Side-chain swaps in a nanobody against a Bacteroides Knr4/Smi1-like protein

The starting design was a 113-residue nanobody (VHH) that sat against a Knr4/Smi1-like domain-containing protein from Bacteroides, mainly through CDR1 and CDR2. All structures and binding effects described here were computed, not measured. Numbering runs sequentially along each chain and follows no antibody scheme.

Target sequence: MTYKDFASRAMQQDKRNIFSASDKMPDRVPQSLCAFYKECNPVDVEINTEKYGVIRFYGIDELYRLCEEYYFYPKNVFIFATCNGDPFFMGEDNQIYTSLESEYRPEKVADNFTVFLESCFV

Starting nanobody: QVQLVESGGGLVQPGRSLRLSCAASGYTYTFIQMAWYRQAPGKQRELVASITDRGGTKYADSVKGRFTISRDNGKNTVYLQMNSLKPEDTAVYYCNVGGGSYWGQGTQVTVSS

The predicted pose of the binder on its target:
């Protein structure tokens, strides 16, 4: 699944989902995700998933909210989405994790970001 | 610095209602999630209800249909409307914002004949 395929499926599920190209790239964005935000910045995106529930993706201009709100998380993880307040984040190993909203207890959910995106539509 | 001001707790008879409020100040953004937890003596703190800035809610099974969480995003304030109160609802109720980052001092709710 390419990033454009992911965006197309998200927009087919709900026409209110909005992606845009972005030339902004905050330093905190992992290098492996730069193409995603450059091509498919998730300006206003929620995806109904069978596996997780409703996942909200956050665009480049919103990443500061995630850092501020989940202040007690380690600085070396990259939070990019939430499901009902539970963060989804990338570790330094490029694997995808989730944790409970009131605790940092990482649970692996995908080997990489592309696999995670595919899992949203399984 | 974030400050939480809780209000609305008290002593009430079974079957009555209370409305809790928690106003957060000193935070630049609207919190993504705001929540109420409770802790009865000798028990672990438990989630009562949570609400996202887009209105998604969760409720403990024991309060579904009786309690309603709501929020005012412009004021960063969360409310808990507690109807049909029971003695087992007796606890200290804690406001939580920022996904566990910030906690209120708690407000006592006592439901007793």
């Amino acid at each position: 699944m390419t990033y454009k395929d992911f965006a197309s499926r998200a927009m087919q599920q709900d026409k209110r989902n909005i992606f845009s190209a972005s030339d902004k790239m905050p330093d905190r964005v992992p290098q492996s995700l730069c193409a995603f935000y450059k091509e498919c910045n998730p300006v206003d995106v929620e995806i109904n998933t069978e596996k997780y529930g409703v996942i909200r993706f956050y665009g480049i201009d919103e990443l500061y909210r995630l850092c501020e709100e989940y202040y007690f998380y380690p600085k070396n993880v990259f939070i990019f989405a939430t499901c009902n307040g539970d963060p989804f984040f990338m570790g330094e190993d490029n694997q995808i994790y989730t944790s409970l909203e009131s605790e940092y207890r990482p649970e692996k959910v995908a080997d990489n970001f592309t696999v995670f995106l595919e899992s949203c539509f399984v | 610095q974030v400050q939480l001001v809780e209000s609305g707790g008290g002593l009430v008879q079974p079957g009555r209602s209370l409305r809790l409020s928690c106003a957060a100040s000193g935070y630049t953004y609207t919190f993504i999630q705001m929540a109420w937890y409770r802790q009865a003596p000798g028990k672990q703190r438990e989630l009562v209800a949570s609400i996202t800035d887009r209105g998604g809610t969760k409720y403990a099974d024991s309060v579904k249909g009786r309690f309603t969480i709501s929020r005012d995003n412009g004021k960063n304030t969360v409310y808990l409307q507690m109807n049909s109160l029971k003695p087992e609802d007796t606890a200290v109720y804690y406001c939580n914002v920022g996904g566990g980052s910030y906690w209120g001092q708690g407000t006592q709710v006592t439901v007793s004949s």

CDR1 lay along the target helix spanning Y64 to E69. Target E69 was its focus, hydrogen bonding to the backbone of binder I32 and Q33 while binder F31 rested against it. In CDR2, D53 paired with target R56 and R65, and R54 with target D44 and E46. CDR3 offered little beyond a hydrogen bond from S101 to the backbone of target E69. Each trial made a swap in the incumbent, the best nanobody so far.

Trial 1, S50→L in CDR2, scored far below the starting design. The serine had only grazed target E101, and the leucine variant could not be placed reliably on the target. A larger, nonpolar group may fit poorly beside that acid, though so faint a contact explains little.

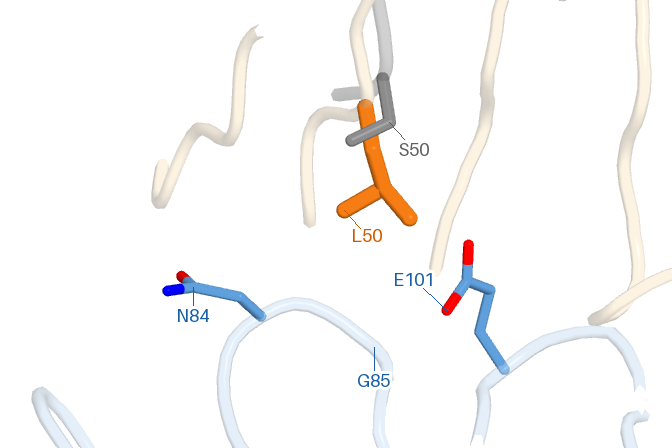
S50→L near target N84, G85 and E101, with the old side chain in gray, the new one in orange and target residues in blue. In every panel, a dashed line is a polar contact in that particular model; some don't hold up in repeat predictions, and the text doesn't count them.

Trial 2, G99→K in CDR3, came out ahead in the prediction and became the incumbent. Where glycine had hardly reached the target, lysine lay against target Y70, formed a salt bridge with target D86 and hydrogen bonded to the backbone of target L100. Its long hydrocarbon stem and charged tip probably suited a site offering both an aromatic ring and an acid. Elsewhere, binder Y27 gained packing on target E69 and binder S101 a hydrogen bond to the backbone of target F72, while binder Q33 lost its bond to target E101.

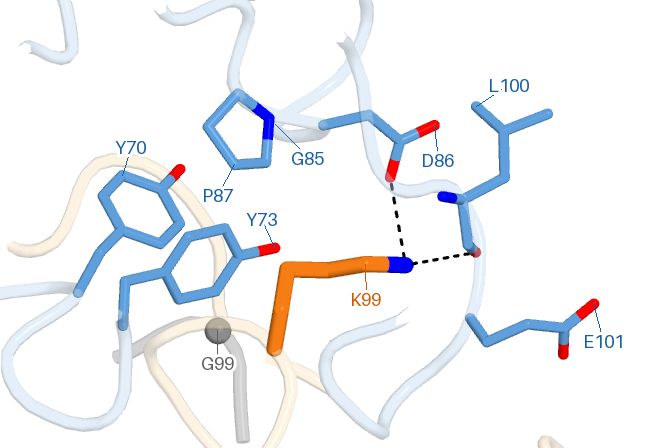
G99→K among target Y70, Y73, D86 and L100.

In trial 3, G98→L was strongly disfavored by the calculation relative to the new incumbent. This CDR3 glycine had brushed target E69, Y70 and Y73, and no dependable complex emerged with leucine. There may have been too little room for a side chain.

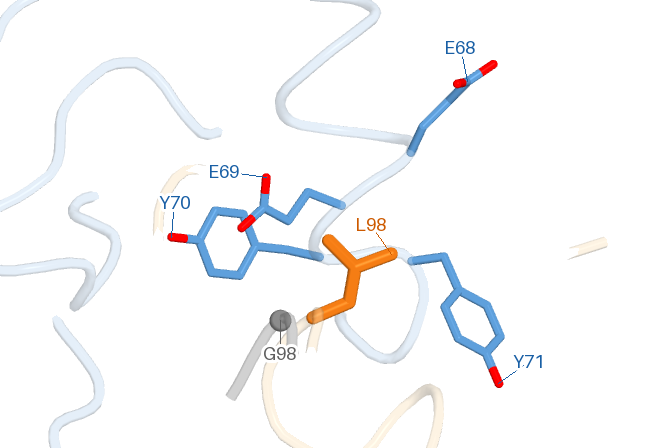
G98→L, overlaid on the earlier pose, with target E68, E69, Y70 and Y71.

With K99→P, the trial 4 variant was predicted to bind much more weakly, and its position was uncertain. Proline could not reproduce the lysine's salt bridge to target D86 or its hydrogen bond to target L100, and its ring may also have distorted CDR3.

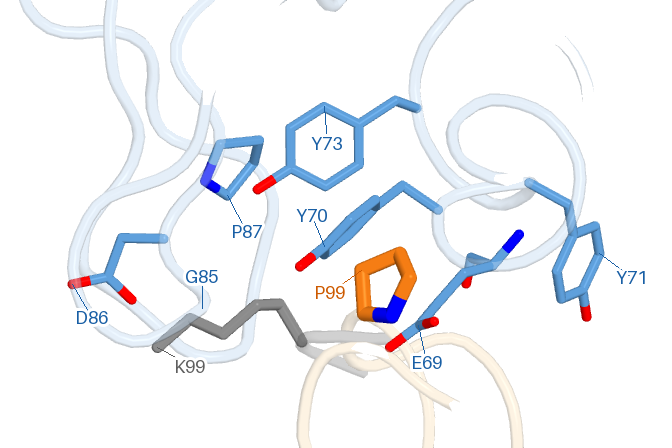
K99→P, overlaid on the earlier pose, near target Y70, Y73 and D86.

Trial 5 tried G98→T and scored far below the incumbent. The glycine's light contact around target E69 and Y70 again gave way to an uncertain placement. Since a smaller, polar residue fared as leucine had, the position probably needed glycine's size or backbone freedom.

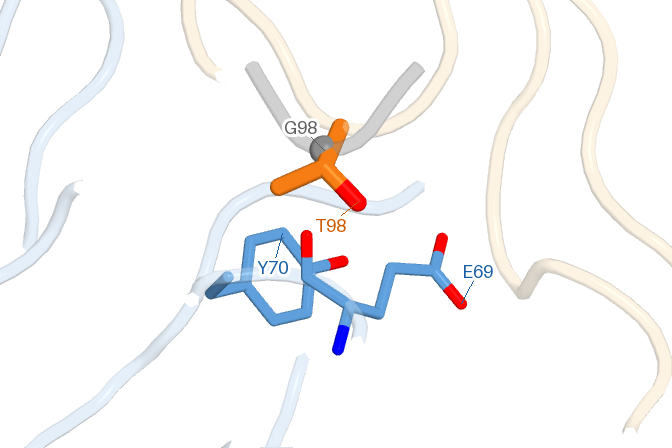
G98→T, overlaid on the earlier pose, beside target E69 and Y70.

D53→T, in trial 6, came out far behind in the prediction. The CDR2 aspartate had bridged target R56 and R65, and the threonine variant found no convincing position. A neutral hydroxyl was presumably a poor substitute for a negative charge between arginines.

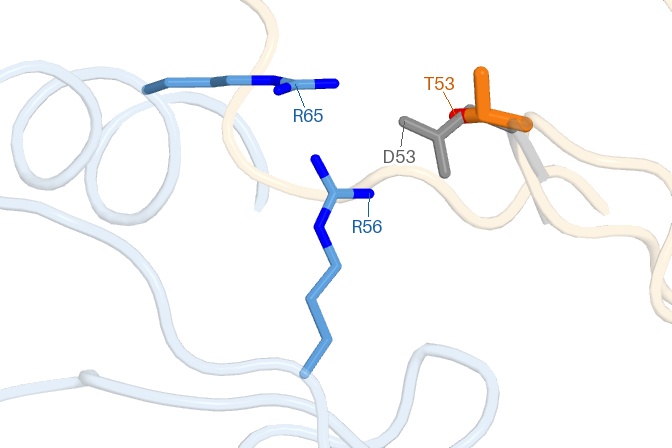
D53→T, overlaid on the earlier pose, with target R56 and R65.

Trial 7 made the swap D53→E, which the calculation also strongly disfavored. Glutamate kept the charge, yet gave no reliable complex in which to pair with the target's arginines. This suggests that the salt bridges depended on aspartate's shorter reach as well.

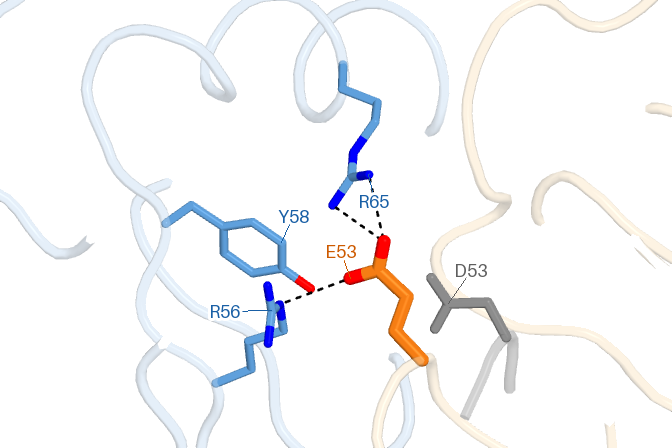
D53→E beside target R56, Y58 and R65.

In trial 8, the I32→V variant was predicted to bind far more weakly. The CDR1 isoleucine had packed against target Y58 and E69 while its backbone bonded to the latter. With valine, one carbon smaller, the binding arrangement became doubtful, perhaps because this space was underfilled.

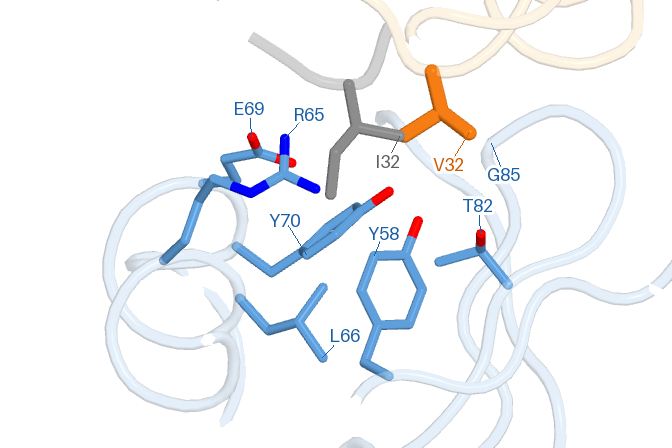
I32→V among target Y58, R65, L66 and E69.

Y27→F scored far below the incumbent in trial 9. The CDR1 tyrosine had rested on target E68 and E69 and hydrogen bonded to the backbone of target R65 and E69. Phenylalanine kept the ring but left the nanobody without a clear placement, which points to the hydroxyl as an anchor on the helix.

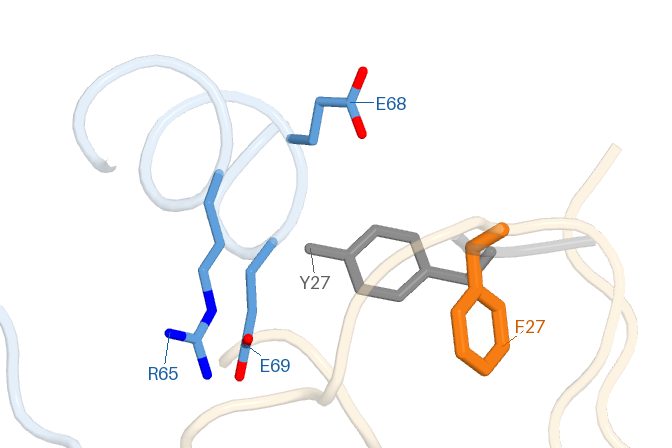
Y27→F, overlaid on the earlier pose, against target R65, E68 and E69.

Trial 10, S101→V in CDR3, fell far behind in the prediction. The serine had touched target Y71 and hydrogen bonded to the target backbone at E69, Y71 and F72. Valine gave no trustworthy complex, plausibly because its branched, nonpolar side chain could not satisfy those backbone groups.

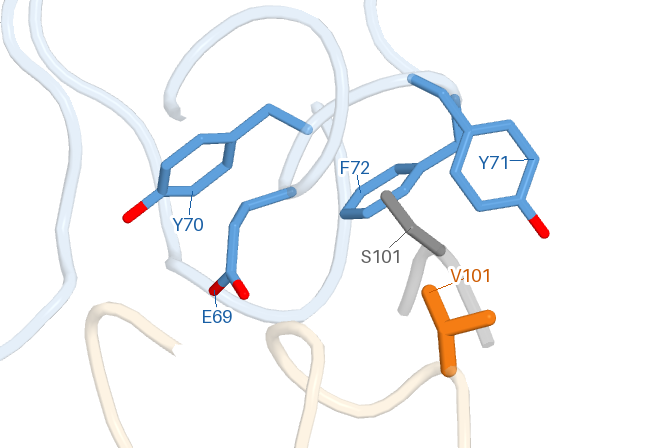
S101→V beside target E69, Y70, Y71 and F72.

The calculation disfavored I32→L in trial 11, though less severely than valine. Leucine kept the contacts with target Y58 and E69 and added target R65. Binder V97 also reached target E69, while binder Y29 lost target Y64. As the two side chains are the same size, isoleucine's shape seems to have mattered along with its bulk.

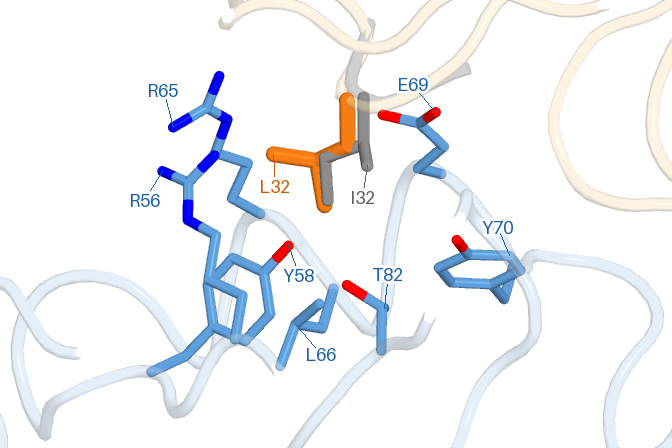
I32→L among target Y58, R65, L66 and E69.

Trial 12 introduced G100→L, and predicted binding was much weaker. The CDR3 glycine had only skimmed target F72 and S102, so lost contacts do not explain why the variant could not be positioned with confidence. Crowding or an altered loop shape is possible.

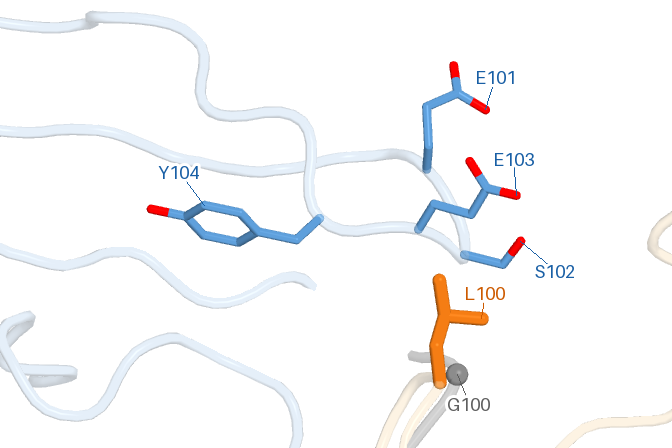
G100→L, overlaid on the earlier pose, near target E101, S102, E103 and Y104.

In trial 13, S101→N scored far below the incumbent and left the placement unresolved. Asparagine can form hydrogen bonds, but its amide may have been too large for serine's spot against the target backbone from E69 to F72. Taken with valine, this suggested a need for a side chain both small and polar.

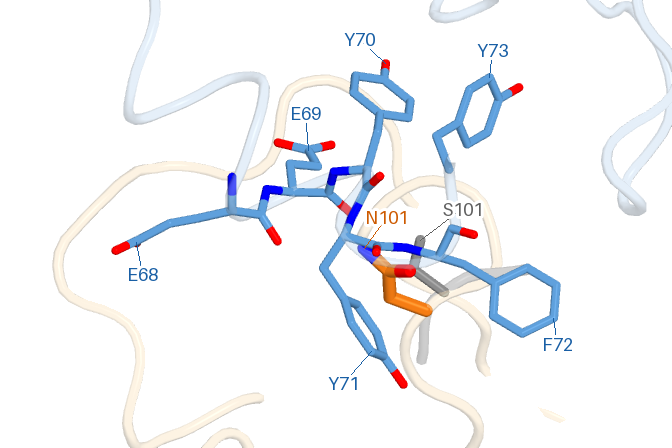
S101→N, overlaid on the earlier pose, along target E68 to Y73.

T30→F, the swap in trial 14, was heavily disfavored by the calculation. This CDR1 threonine had bonded to target R65 through its backbone, which phenylalanine could in principle also do. The variant nevertheless had no dependable placement, and the contacts do not show why.

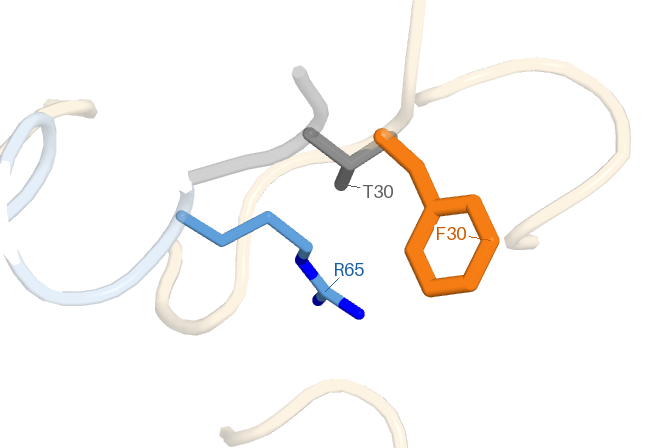
T30→F next to target R65.

Trial 15, Q33→R in CDR1, was predicted to bind more tightly and became the incumbent, with K99 retained. Arginine kept the backbone hydrogen bond to target E69 and the packing on target G85, but lost glutamine's bond to the backbone of target N84. Binder I32, V97 and K99 gained packing on target R65, E69 and S102 respectively, while binder Y27 stopped packing on target E69 and binder Y29 on target R65. The arginine formed no salt bridge, so the benefit may have come from this resettling or from longer-range attraction to an acidic surface.

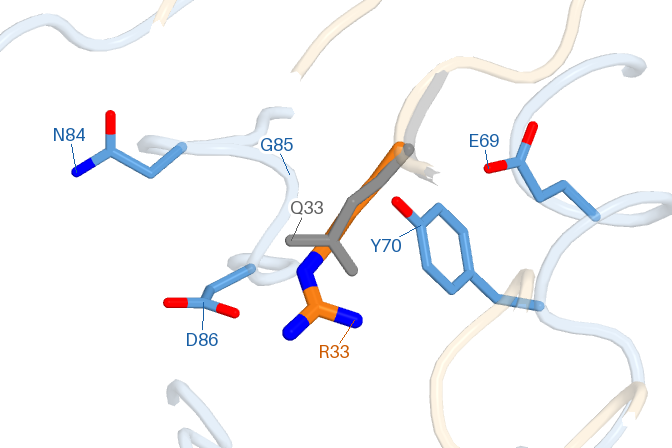
Q33→R near target E69, N84, G85 and D86.

Against that incumbent, R54→K came out far behind in the prediction in trial 16. The CDR2 arginine had formed salt bridges with target D44 and E46 while lying against target R56, despite their like charges. Lysine yielded no reliable complex, possibly because its compact amine could not span the acids as arginine's broad, flat tip had.

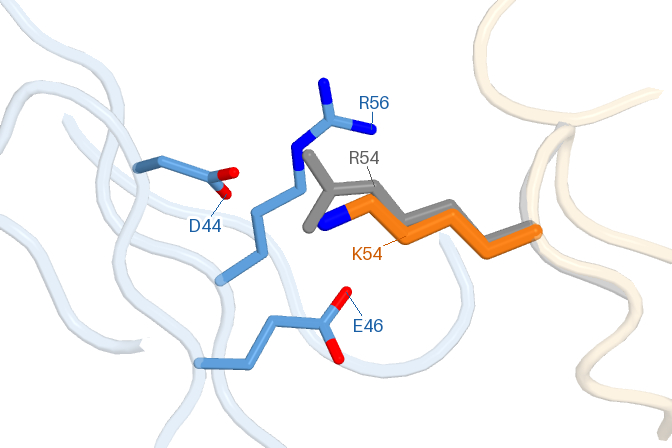
R54→K, overlaid on the earlier pose, with target D44, E46 and R56.

The best design overall was G99→K + Q33→R. It scored far above the start, and its interface was modelled with moderate confidence. CDR3 now lay along the target loop from Y70 to Y73, binder G100 made a backbone hydrogen bond with target S102, and framework residues Y37 and W103 rested on that same serine.

Final nanobody: QVQLVESGGGLVQPGRSLRLSCAASGYTYTFIRMAWYRQAPGKQRELVASITDRGGTKYADSVKGRFTISRDNGKNTVYLQMNSLKPEDTAVYYCNVGKGSYWGQGTQVTVSS

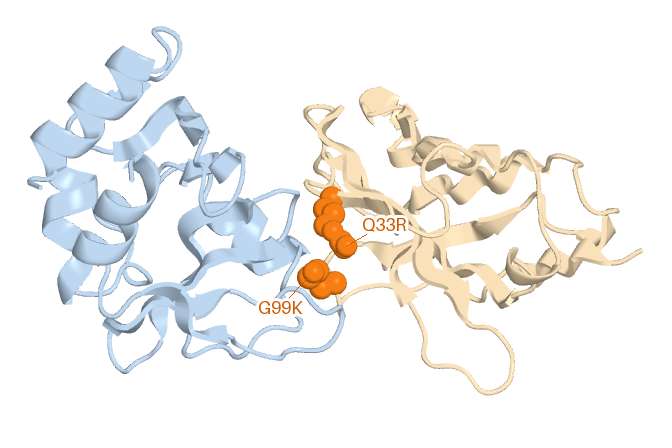
The final complex, with the target in pale blue, the binder in pale orange and the changed side chains, R33 and K99, as orange spheres.

For this target, the predictions favored a binder that held the helix around target E69 through the CDR1 backbone, with a tyrosine at binder position 27 and an isoleucine at 32. They favored closely matched charges in CDR2: aspartate at 53 facing target R56 and R65, and arginine at 54 facing target D44 and E46. The gains came from long, positive side chains, with lysine at 99 reaching past target Y70 to D86 and arginine at 33 beside target G85. Around the lysine, CDR3 did best with small residues, namely glycine at 98 and 100 and serine at 101. The predictions argued against added bulk at those sites or at binder positions 30 and 50, against proline at 99, and against even conservative swaps at 27, 32, 53 and 54.